Scientist: The target is the mouse SUMO-conjugating enzyme UBC9: SGIALSRLAQERKAWRKDHPFGFVAVPTKNPDGTMNLMNWECAIPGKKGTPWEGGLFKLRMLFKDDYPSSPPKCKFEPPLFHPNVYPSGTVCLSILEEDKDWRPAITIKQILLGIQELLNEPNIQDPAQAEAYTIYCQNRVEYEKRVRAQAKKFAPS

The starting minibinder is: ETEEQRAKKLLAAELKFRKEEKNEKVRKRAKKVINLLELILIAMDELADAEGEEAESFKRDIKRYERELKRAIVLFKAEYKIQKAKQ

Predicted complex (target, then binder):
């Protein structure tokens, strides 16, 4: 709808003016070269001082026509080893669920910052993949080893 | 008091109410009211910079959201009464 495109244009303008260091959020392009505001390619840096440090984790944000009534679908591409990331790459987070904590006032910046926090603070109440969840709960040393290896794998350049 | 100011006051009140409310059915109804108020305020902001057909589209969105808000408030008040009667 008009409200979705207008809101996303405003968020792009705000993002270009000021955004968190190391984060990327860029709308994709249509085949004719025009901007596709409904599909964004994003990247989230791993937080300094955590096992995620050094990684740059790429994800796609997919908006519906009724945005901001509904949240975007946020999908890591490729999928990540993380208790709250589905095998598909989709992020399981309450602010990304229309019936839970999503609010129309939540911005793209707030979503990306919230996902960064989730990386190092898994929610054990909402497991989305068995492997990472099981290791996180049973062997924190092995979990962190897997996370550091992943961060190295996804380090830029 | 403008319609925008009234909506902002109601939004603040509903946010405070929902933060303290523990009943999930009542919380869900309150969230619907909150979401509609935020959509109305967002559409009003968009309308302020809009002209022509775009402006008329935002005006229609606001009217639609306002009708939905009236129904959502009725349902919220009804749910609150039902759940309080069960206590």
């Amino acid at each position: 709808s008009g409200i979705a495109l207008s809101r996303l244009a405003q968020e792009r303008k705000a993002w270009r003016k000021d955004h968190p260091f190391g984060f990327v959020a860029v709308p994709t392009k249509n085949p004719d070269g025009t901007m596709n505001l409904m599909n964004w390619e994003c990247a989230i840096p791993g937080k300094k001082g955590t096992p995620w440090e050094g990684g740059l984790f790429k994800l796609r944000m997919l908006f519906k026509d009724d945005y901001p009534s509904s949240p975007p679908k946020c999908k890591f591409e490729p999928p990540l080893f993380h208790p709250n990331v589905y095998p598909s790459g989709t992020v399981c987070l309450s602010i990304l669920e229309e019936d839970k904590d999503w609010r129309p006032a939540i911005t793209i910046k707030q979503i990306l910052l919230g996902i960064q926090e989730l990386l190092n603070e898994p929610n054990i109440q909402d497991p989305a993949q068995a492997e990472a969840y099981t290791i996180y709960c049973q062997n924190r040393v092995e979990y962190e080893k897997r996370v550091r290896a992943q961060a190295k794998k996804f380090a830029p350049s | 008091e403008t319609e925008e100011q009234r909506a902002k006051k109601l939004l603040a009140a509903e946010l405070k109410f929902r933060k303290e409310e523990k009943n999930e059915k009542v919380r869900k109804r309150a969230k619907k009211v909150i979401n509609l108020l935020e959509l109305i305020l967002i559409a009003m902001d968009e309308l302020a910079d809009a002209e022509g057909e775009e402006a008329e589209s935002f005006k229609r969105d606001i009217k639609r959201y306002e009708r939905e808000l009236k129904r959502a408030i009725v349902l919220f008040k009804a749910e609150y009464k039902i759940q309080k009667a069960k206590q």

Colleague: All structures and binding effects here are predicted from modelled interfaces, not measured.

Scientist: Would the binder bind better or worse after N35Y+A43R?

Colleague: Worse, the predictions suggest. In the binder's second helix, Asn35 rests against target Pro104, and Ala43 grazes target Ile3. With tyrosine and arginine there, the binder cannot be placed reliably. Either larger side chain might crowd the interface. The starting design remains the parent, the one that further mutations build on.

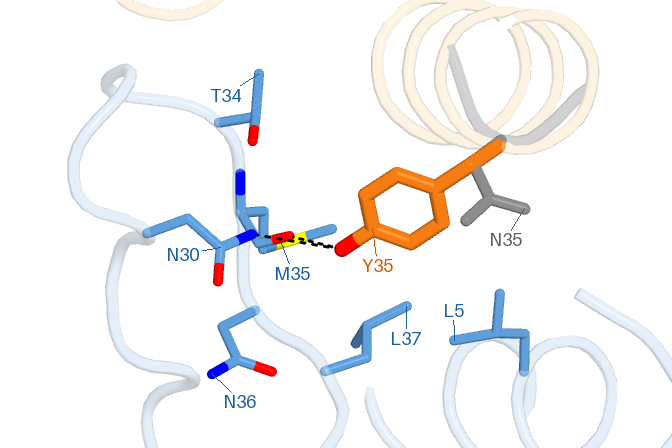
N35Y near target Asn30, Met35 and Leu37, with the old binder overlaid on the new pose, the old side chain gray, the new one orange and target residues blue. Throughout, dashed lines are the polar contacts of just the one model drawn; some don't hold up in repeat predictions, and the text doesn't count them.

Scientist: Is binding gained or reduced with E51D+E56D?

Colleague: Reduced, as modelled. Binder Glu51, in a loop, and Glu56, in the third helix, have no lasting contact with the target. Aspartate keeps their charge on a shorter side chain, yet the binding arrangement becomes uncertain. The contacts don't explain this loss.

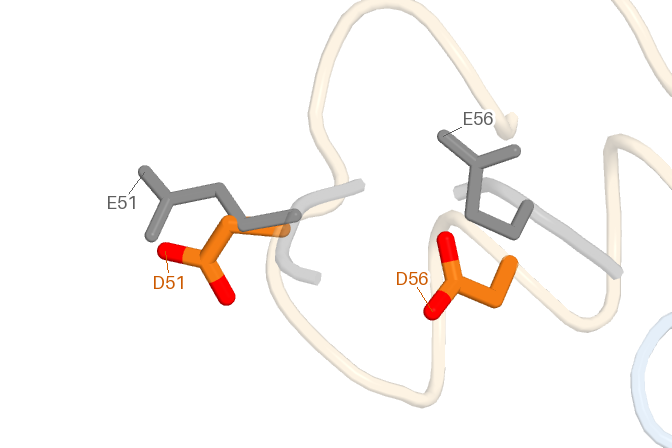
E51D+E56D, with no target residue near enough to show.

Scientist: Does E38D+E46Y gain or lose affinity compared with the parent?

Colleague: It gains predicted affinity and becomes the parent. On the binder's second helix, Asp38 keeps the salt bridge to target Arg103, though it loses glutamate's hydrogen bond to the target's Ala105 backbone. Binder Glu46 hydrogen-bonds to target Ser6 and Gln10; tyrosine keeps the Gln10 bond and lies against Ser6, Arg7 and Gln10. Covering more of that target helix may help, but neither mutation is tested alone.

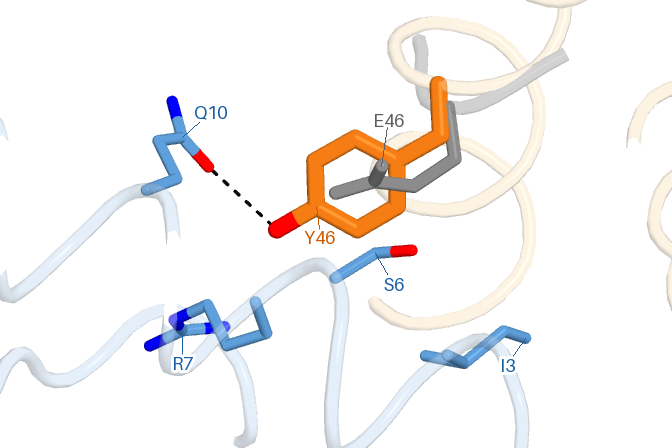
E46Y beside target Ile3, Ser6, Arg7 and Gln10.

Scientist: Tell me whether D38L+F58L leaves binding better or worse.

Colleague: Neither; computed binding looks about equal, so the parent stays. Binder Leu38 touches target Pro104 but cannot form the salt bridge. On the third helix, Leu58 keeps phenylalanine's contact with target Ile3 but not Ser6. Binder Tyr46 also loses its hydrogen bond. New hydrogen bonds may compensate, from binder Glu54 to target Ser6 and from binder Ser57 and Asp61 to the target's Gly2 backbone.

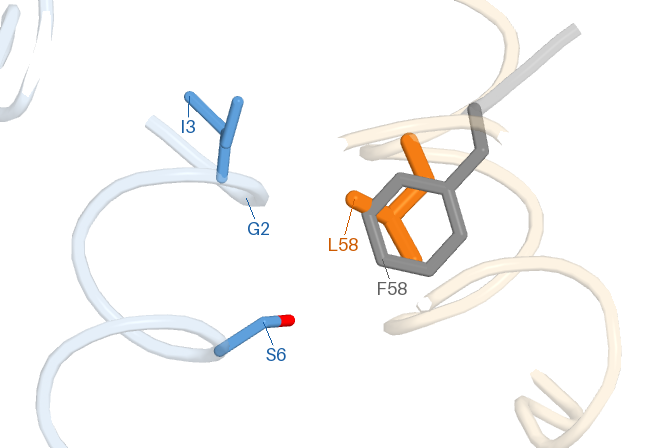
F58L beside target Gly2, Ile3 and Ser6.

Scientist: Can I order D38Y+Y46S without worrying about losing binding?

Colleague: No, binding is expected to drop sharply, and no dependable arrangement emerges. Binder position 38 loses the charge that pairs with target Arg103, while position 46 loses the ring covering target Ser6, Arg7 and Gln10. Disturbing both patches together may be too much.

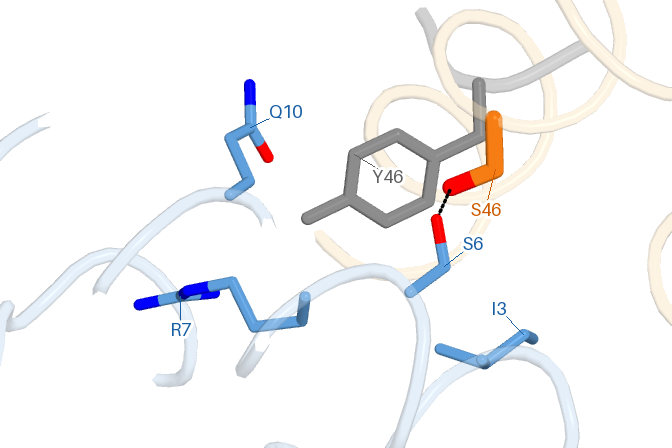
Y46S with target Ile3, Ser6, Arg7 and Gln10.

Scientist: Would binding be better or worse after D38E+Y46E+A78K?

Colleague: Worse, by prediction. Binder Glu38 keeps the salt bridge and recovers its bond to the target's Ala105 backbone, but Glu46 offers only a hydrogen bond to target Ser6 in place of tyrosine's broad contact. Binder position 78, in the third helix, stays off the interface. Undoing the earlier pair seems to undo its benefit.

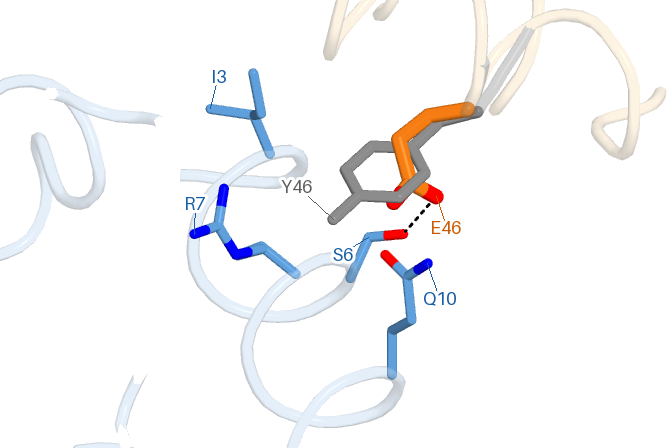
Y46E with target Ile3, Ser6, Arg7 and Gln10.

Scientist: Is binding gained or reduced with R27H+I42F+F58R?

Colleague: Greatly reduced in the prediction, with no trustworthy placement. In the parent, Arg27 skims target Asp99 and Lys100, Ile42 meets target Pro104, and Phe58 covers target Ile3 and Ser6. A ring at 42 may be too bulky, and a charge at 58 may suit the nonpolar Ile3 poorly, but these effects can't be separated.

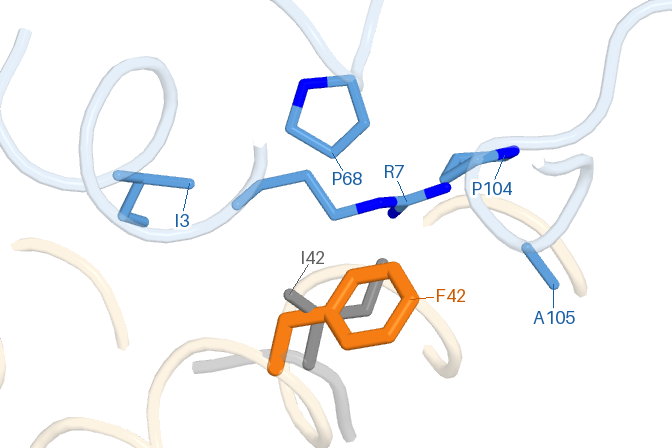
I42F among target Ile3, Arg7, Pro68, Pro104 and Ala105.

Scientist: Explain whether K31Y+D61S gains or loses affinity.

Colleague: It gains a little predicted affinity and is the new parent. In the binder's second helix, Lys31 hydrogen-bonds to the backbone of target Lys100 and Trp102, whereas Tyr31 leans against Lys100. In the third, Ser61 only brushes target Ile3, which Asp61 contacts more fully. The binder shifts, so its Asn35 bonds to the Trp102 backbone and its Tyr46 loses some contact with target Gln10. The benefit may lie in this repositioning.

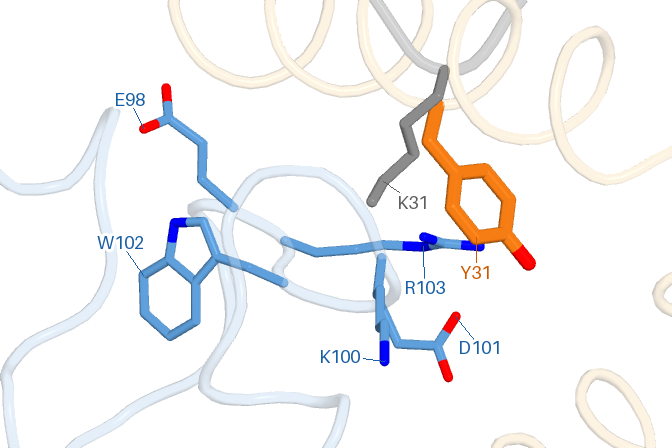
K31Y near target Glu98, Lys100, Asp101, Trp102 and Arg103.

Scientist: Does L15T+Y31D leave binding better or worse than the parent's?

Colleague: Worse, as computed. Binder position 15, in the first helix, makes no stable contact either way. Asp31 trades the ring's contact with target Lys100 for a salt bridge to target Arg103. But the binder moves, bringing its Arg18 near that same positive Arg103 and breaking Asn35's bond to the target backbone. Those costs may outweigh the new salt bridge.

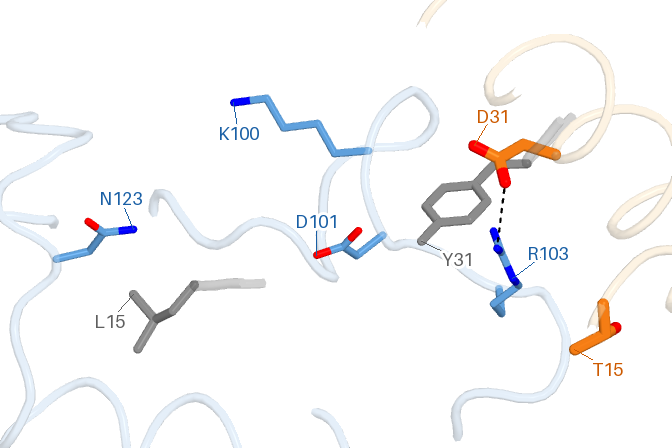
L15T+Y31D with target Lys100, Asp101, Arg103 and Asn123.

Scientist: Can I order L15I+S61D without risking binding?

Colleague: No, predicted binding drops. Binder Ile15 doesn't engage the target, and Asp61 regains contact with target Ile3, but the binder shifts and its Tyr31 leaves target Lys100. Setting a charge against a nonpolar side chain may be a poor exchange for that contact.

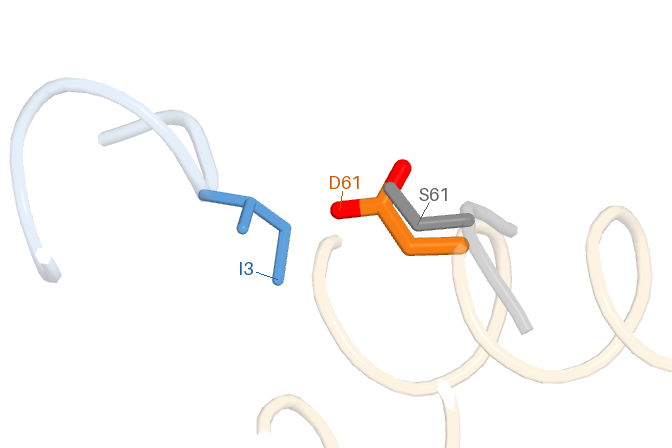
S61D beside target Ile3.

Scientist: Would the binder do better or worse with N35Y+L39V+A43V?

Colleague: Far worse in the modelling, which finds no convincing fit. The parent's Asn35 bonds to the target's Trp102 backbone, Leu39 nestles against target Pro68, Ser69 and Pro104, and Ala43 just reaches target Ile3. Both candidates carrying Tyr35 fare poorly, suggesting limited room, though neither isolates it. The shorter Val39 may also fall short of the prolines.

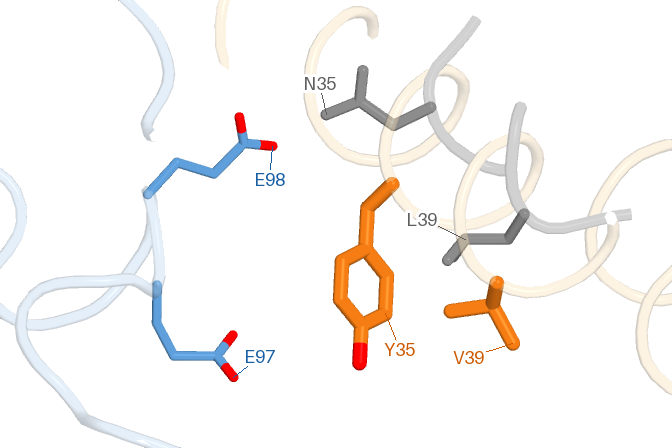
N35Y+L39V near target Glu97 and Glu98, with the old binder overlaid on the new pose.

Scientist: Is binding gained or reduced with R6S+K28H?

Colleague: Neither; it's predicted to be about unchanged, and the parent stays. Binder His28 replaces lysine's salt bridge to target Asp99 with close contact and a backbone hydrogen bond. In the binder's first helix, Ser6 gains a bond to target Gln110, while Glu3 pairs with target Lys109 but approaches the like-charged target Asp18. These changes may cancel out.

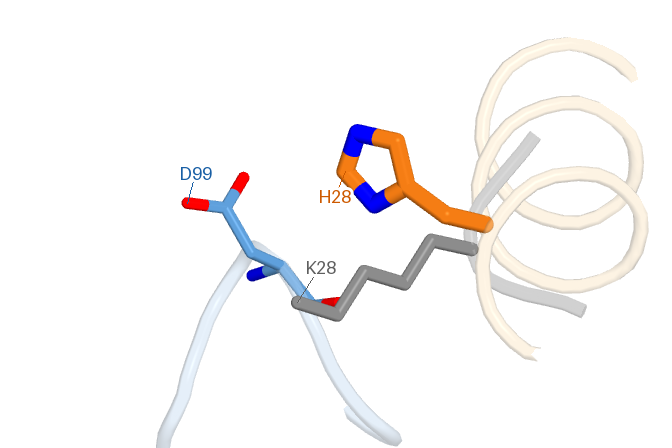
K28H beside target Asp99.

Scientist: Does F17K+R18N+Y65M gain or lose affinity?

Colleague: It loses computed affinity, and its position on the target is unclear. The parent's Phe17 and Arg18, in the first helix, have no consistent target contact, and Tyr65, in the third, only grazes target Ile3. Contacts explain little here; perhaps the mutations disturb how the binder's own helices fit together.

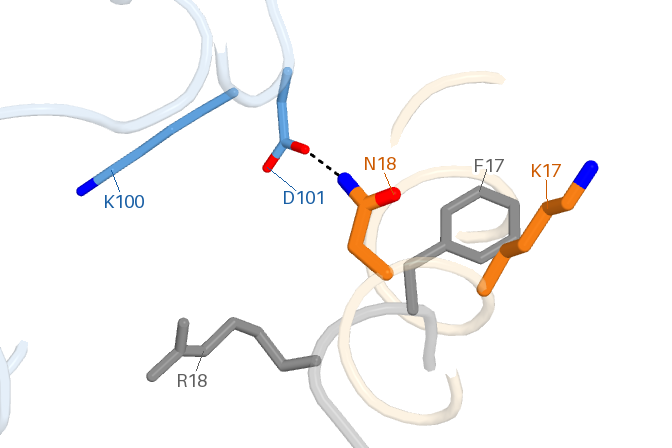
F17K+R18N near target Lys100 and Asp101, with the old binder overlaid on the new pose.

Scientist: Tell me whether K28R+Y46L binds better or worse than the parent.

Colleague: Far better, by prediction, and it becomes the parent. Binder Leu46 gives up tyrosine's hydrogen bond to target Gln10 but fits against Ile3, Ser6 and Arg7, while binder Arg28 loses the salt bridge to target Asp99. Elsewhere, binder Tyr31 bonds to target Asp101, Ile34 meets target Arg103, and Asp38 meets target Ala105. Snug nonpolar contact may matter more than the lost polar links, although the mutations share the credit.

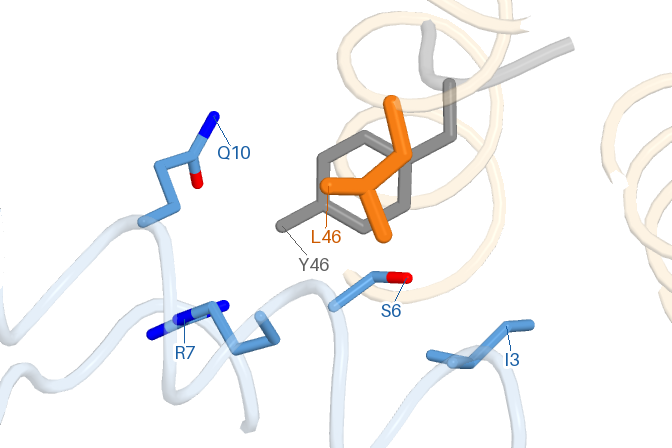
Y46L among target Ile3, Ser6, Arg7 and Gln10.

Scientist: Can I order Y31W+E54Y without losing binding?

Colleague: Yes, binding is expected to hold steady, though the parent stays. Binder Trp31 exchanges the hydrogen bond to target Asp101 for bonds to the backbone of target Lys100 and Trp102, so either ring seems acceptable. Binder Tyr54 loses glutamate's bond to target Ser6 and finds no replacement.

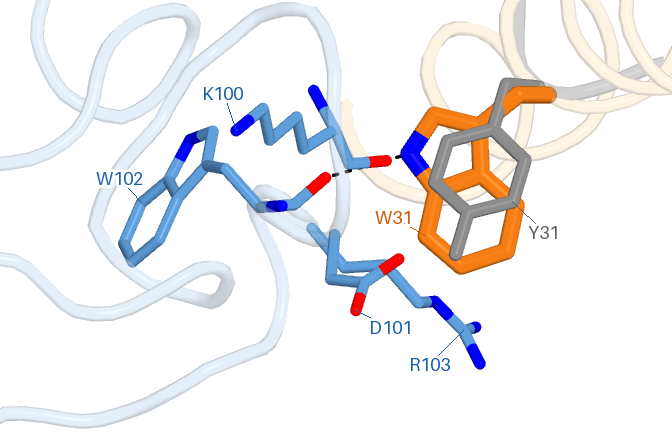
Y31W beside target Lys100, Asp101, Trp102 and Arg103.

Scientist: Would binding be better or worse after A43V+E54M?

Colleague: Slightly better, as modelled, and both mutations carry forward. Binder Val43 sits against target Ile3, which alanine hardly reaches. Met54 loses the bond to target Ser6 and only skims the surface. Binder Phe58 adds contact with target Gly2, while Tyr65 leaves Ile3. Valine's extra nonpolar bulk plausibly helps, which suggests it wasn't the main trouble in N35Y+L39V+A43V.

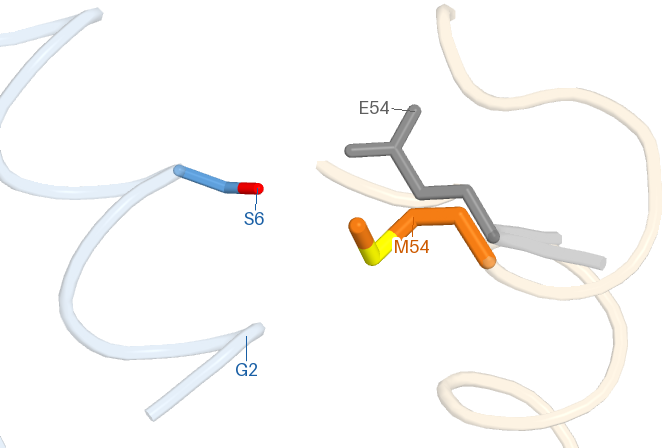
E54M near target Gly2 and Ser6.

Scientist: Is binding gained or reduced with E14F+E21S+Y80F?

Colleague: Gained, by a large predicted margin, making this candidate the parent. These binder positions lie in the first helix, a loop and the third helix, and none holds a target contact before or after. Elsewhere, binder Leu15 now meets target Arg103, and Tyr31 bonds to the backbone of target Glu98 and Trp102. The effect looks indirect, and the contacts don't reveal its source.

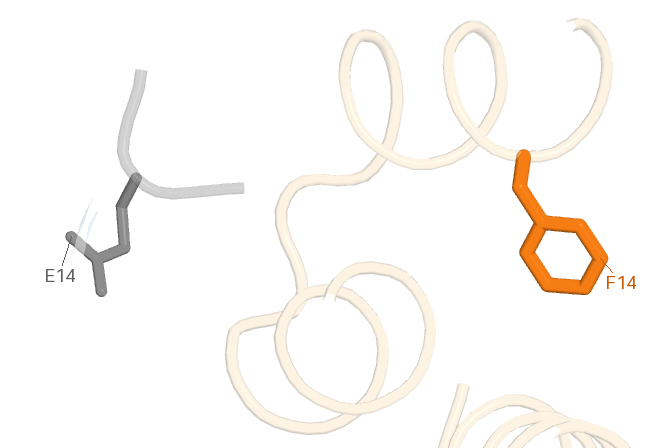
E14F, with the old binder overlaid on the new pose and no target residue near enough to show.

Scientist: Which design is best overall?

Colleague: That last candidate, predicted to bind far better than the start, with a confidently modelled interface. It carries E14F+E21S+K28R+K31Y+E38D+A43V+E46L+E54M+D61S+Y80F: ETEEQRAKKLLAAFLKFRKESKNEKVRRRAYKVINLLDLILIVMDLLADAEGEMAESFKRSIKRYERELKRAIVLFKAEFKIQKAKQ

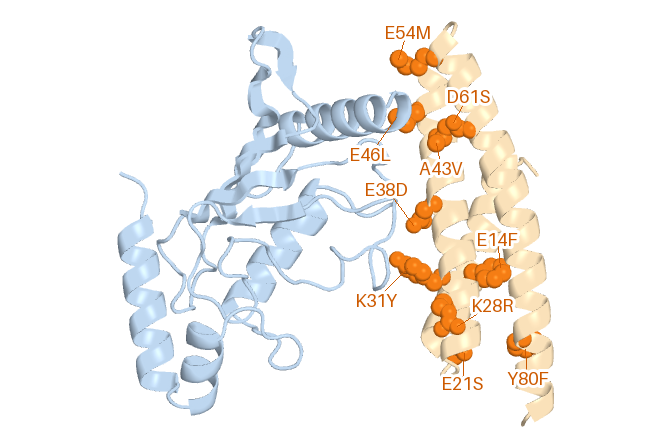
The final complex, with the target pale blue, the binder pale orange and side chains that differ from the start as orange spheres.

Scientist: What does this target want from a binder?

Colleague: The predictions favor a largely nonpolar face on the binder's second helix: Leu39 and Ile42 against target Pro68 and Pro104, Val43 against target Ile3, and Leu46 against target Ser6 and Arg7. From the third helix, Phe58 covers target Gly2, Ile3 and Ser6.

Along the target's loop, they favor an aromatic at binder position 31 that can hydrogen-bond to the backbone, a compact Asn35, and Asp38 pairing with target Arg103, although one candidate holds level without that bridge. Binder Leu15 and Ile34 also rest against that arginine, while Arg18 pairs with target Asp101 and Asp45 bonds to target Gln10.

They disfavor bulky rings at binder positions 35, 38 and 42, serine or glutamate at 46, aspartate at 31 and arginine at 58. Each warning comes from combined mutations, so it remains an inference.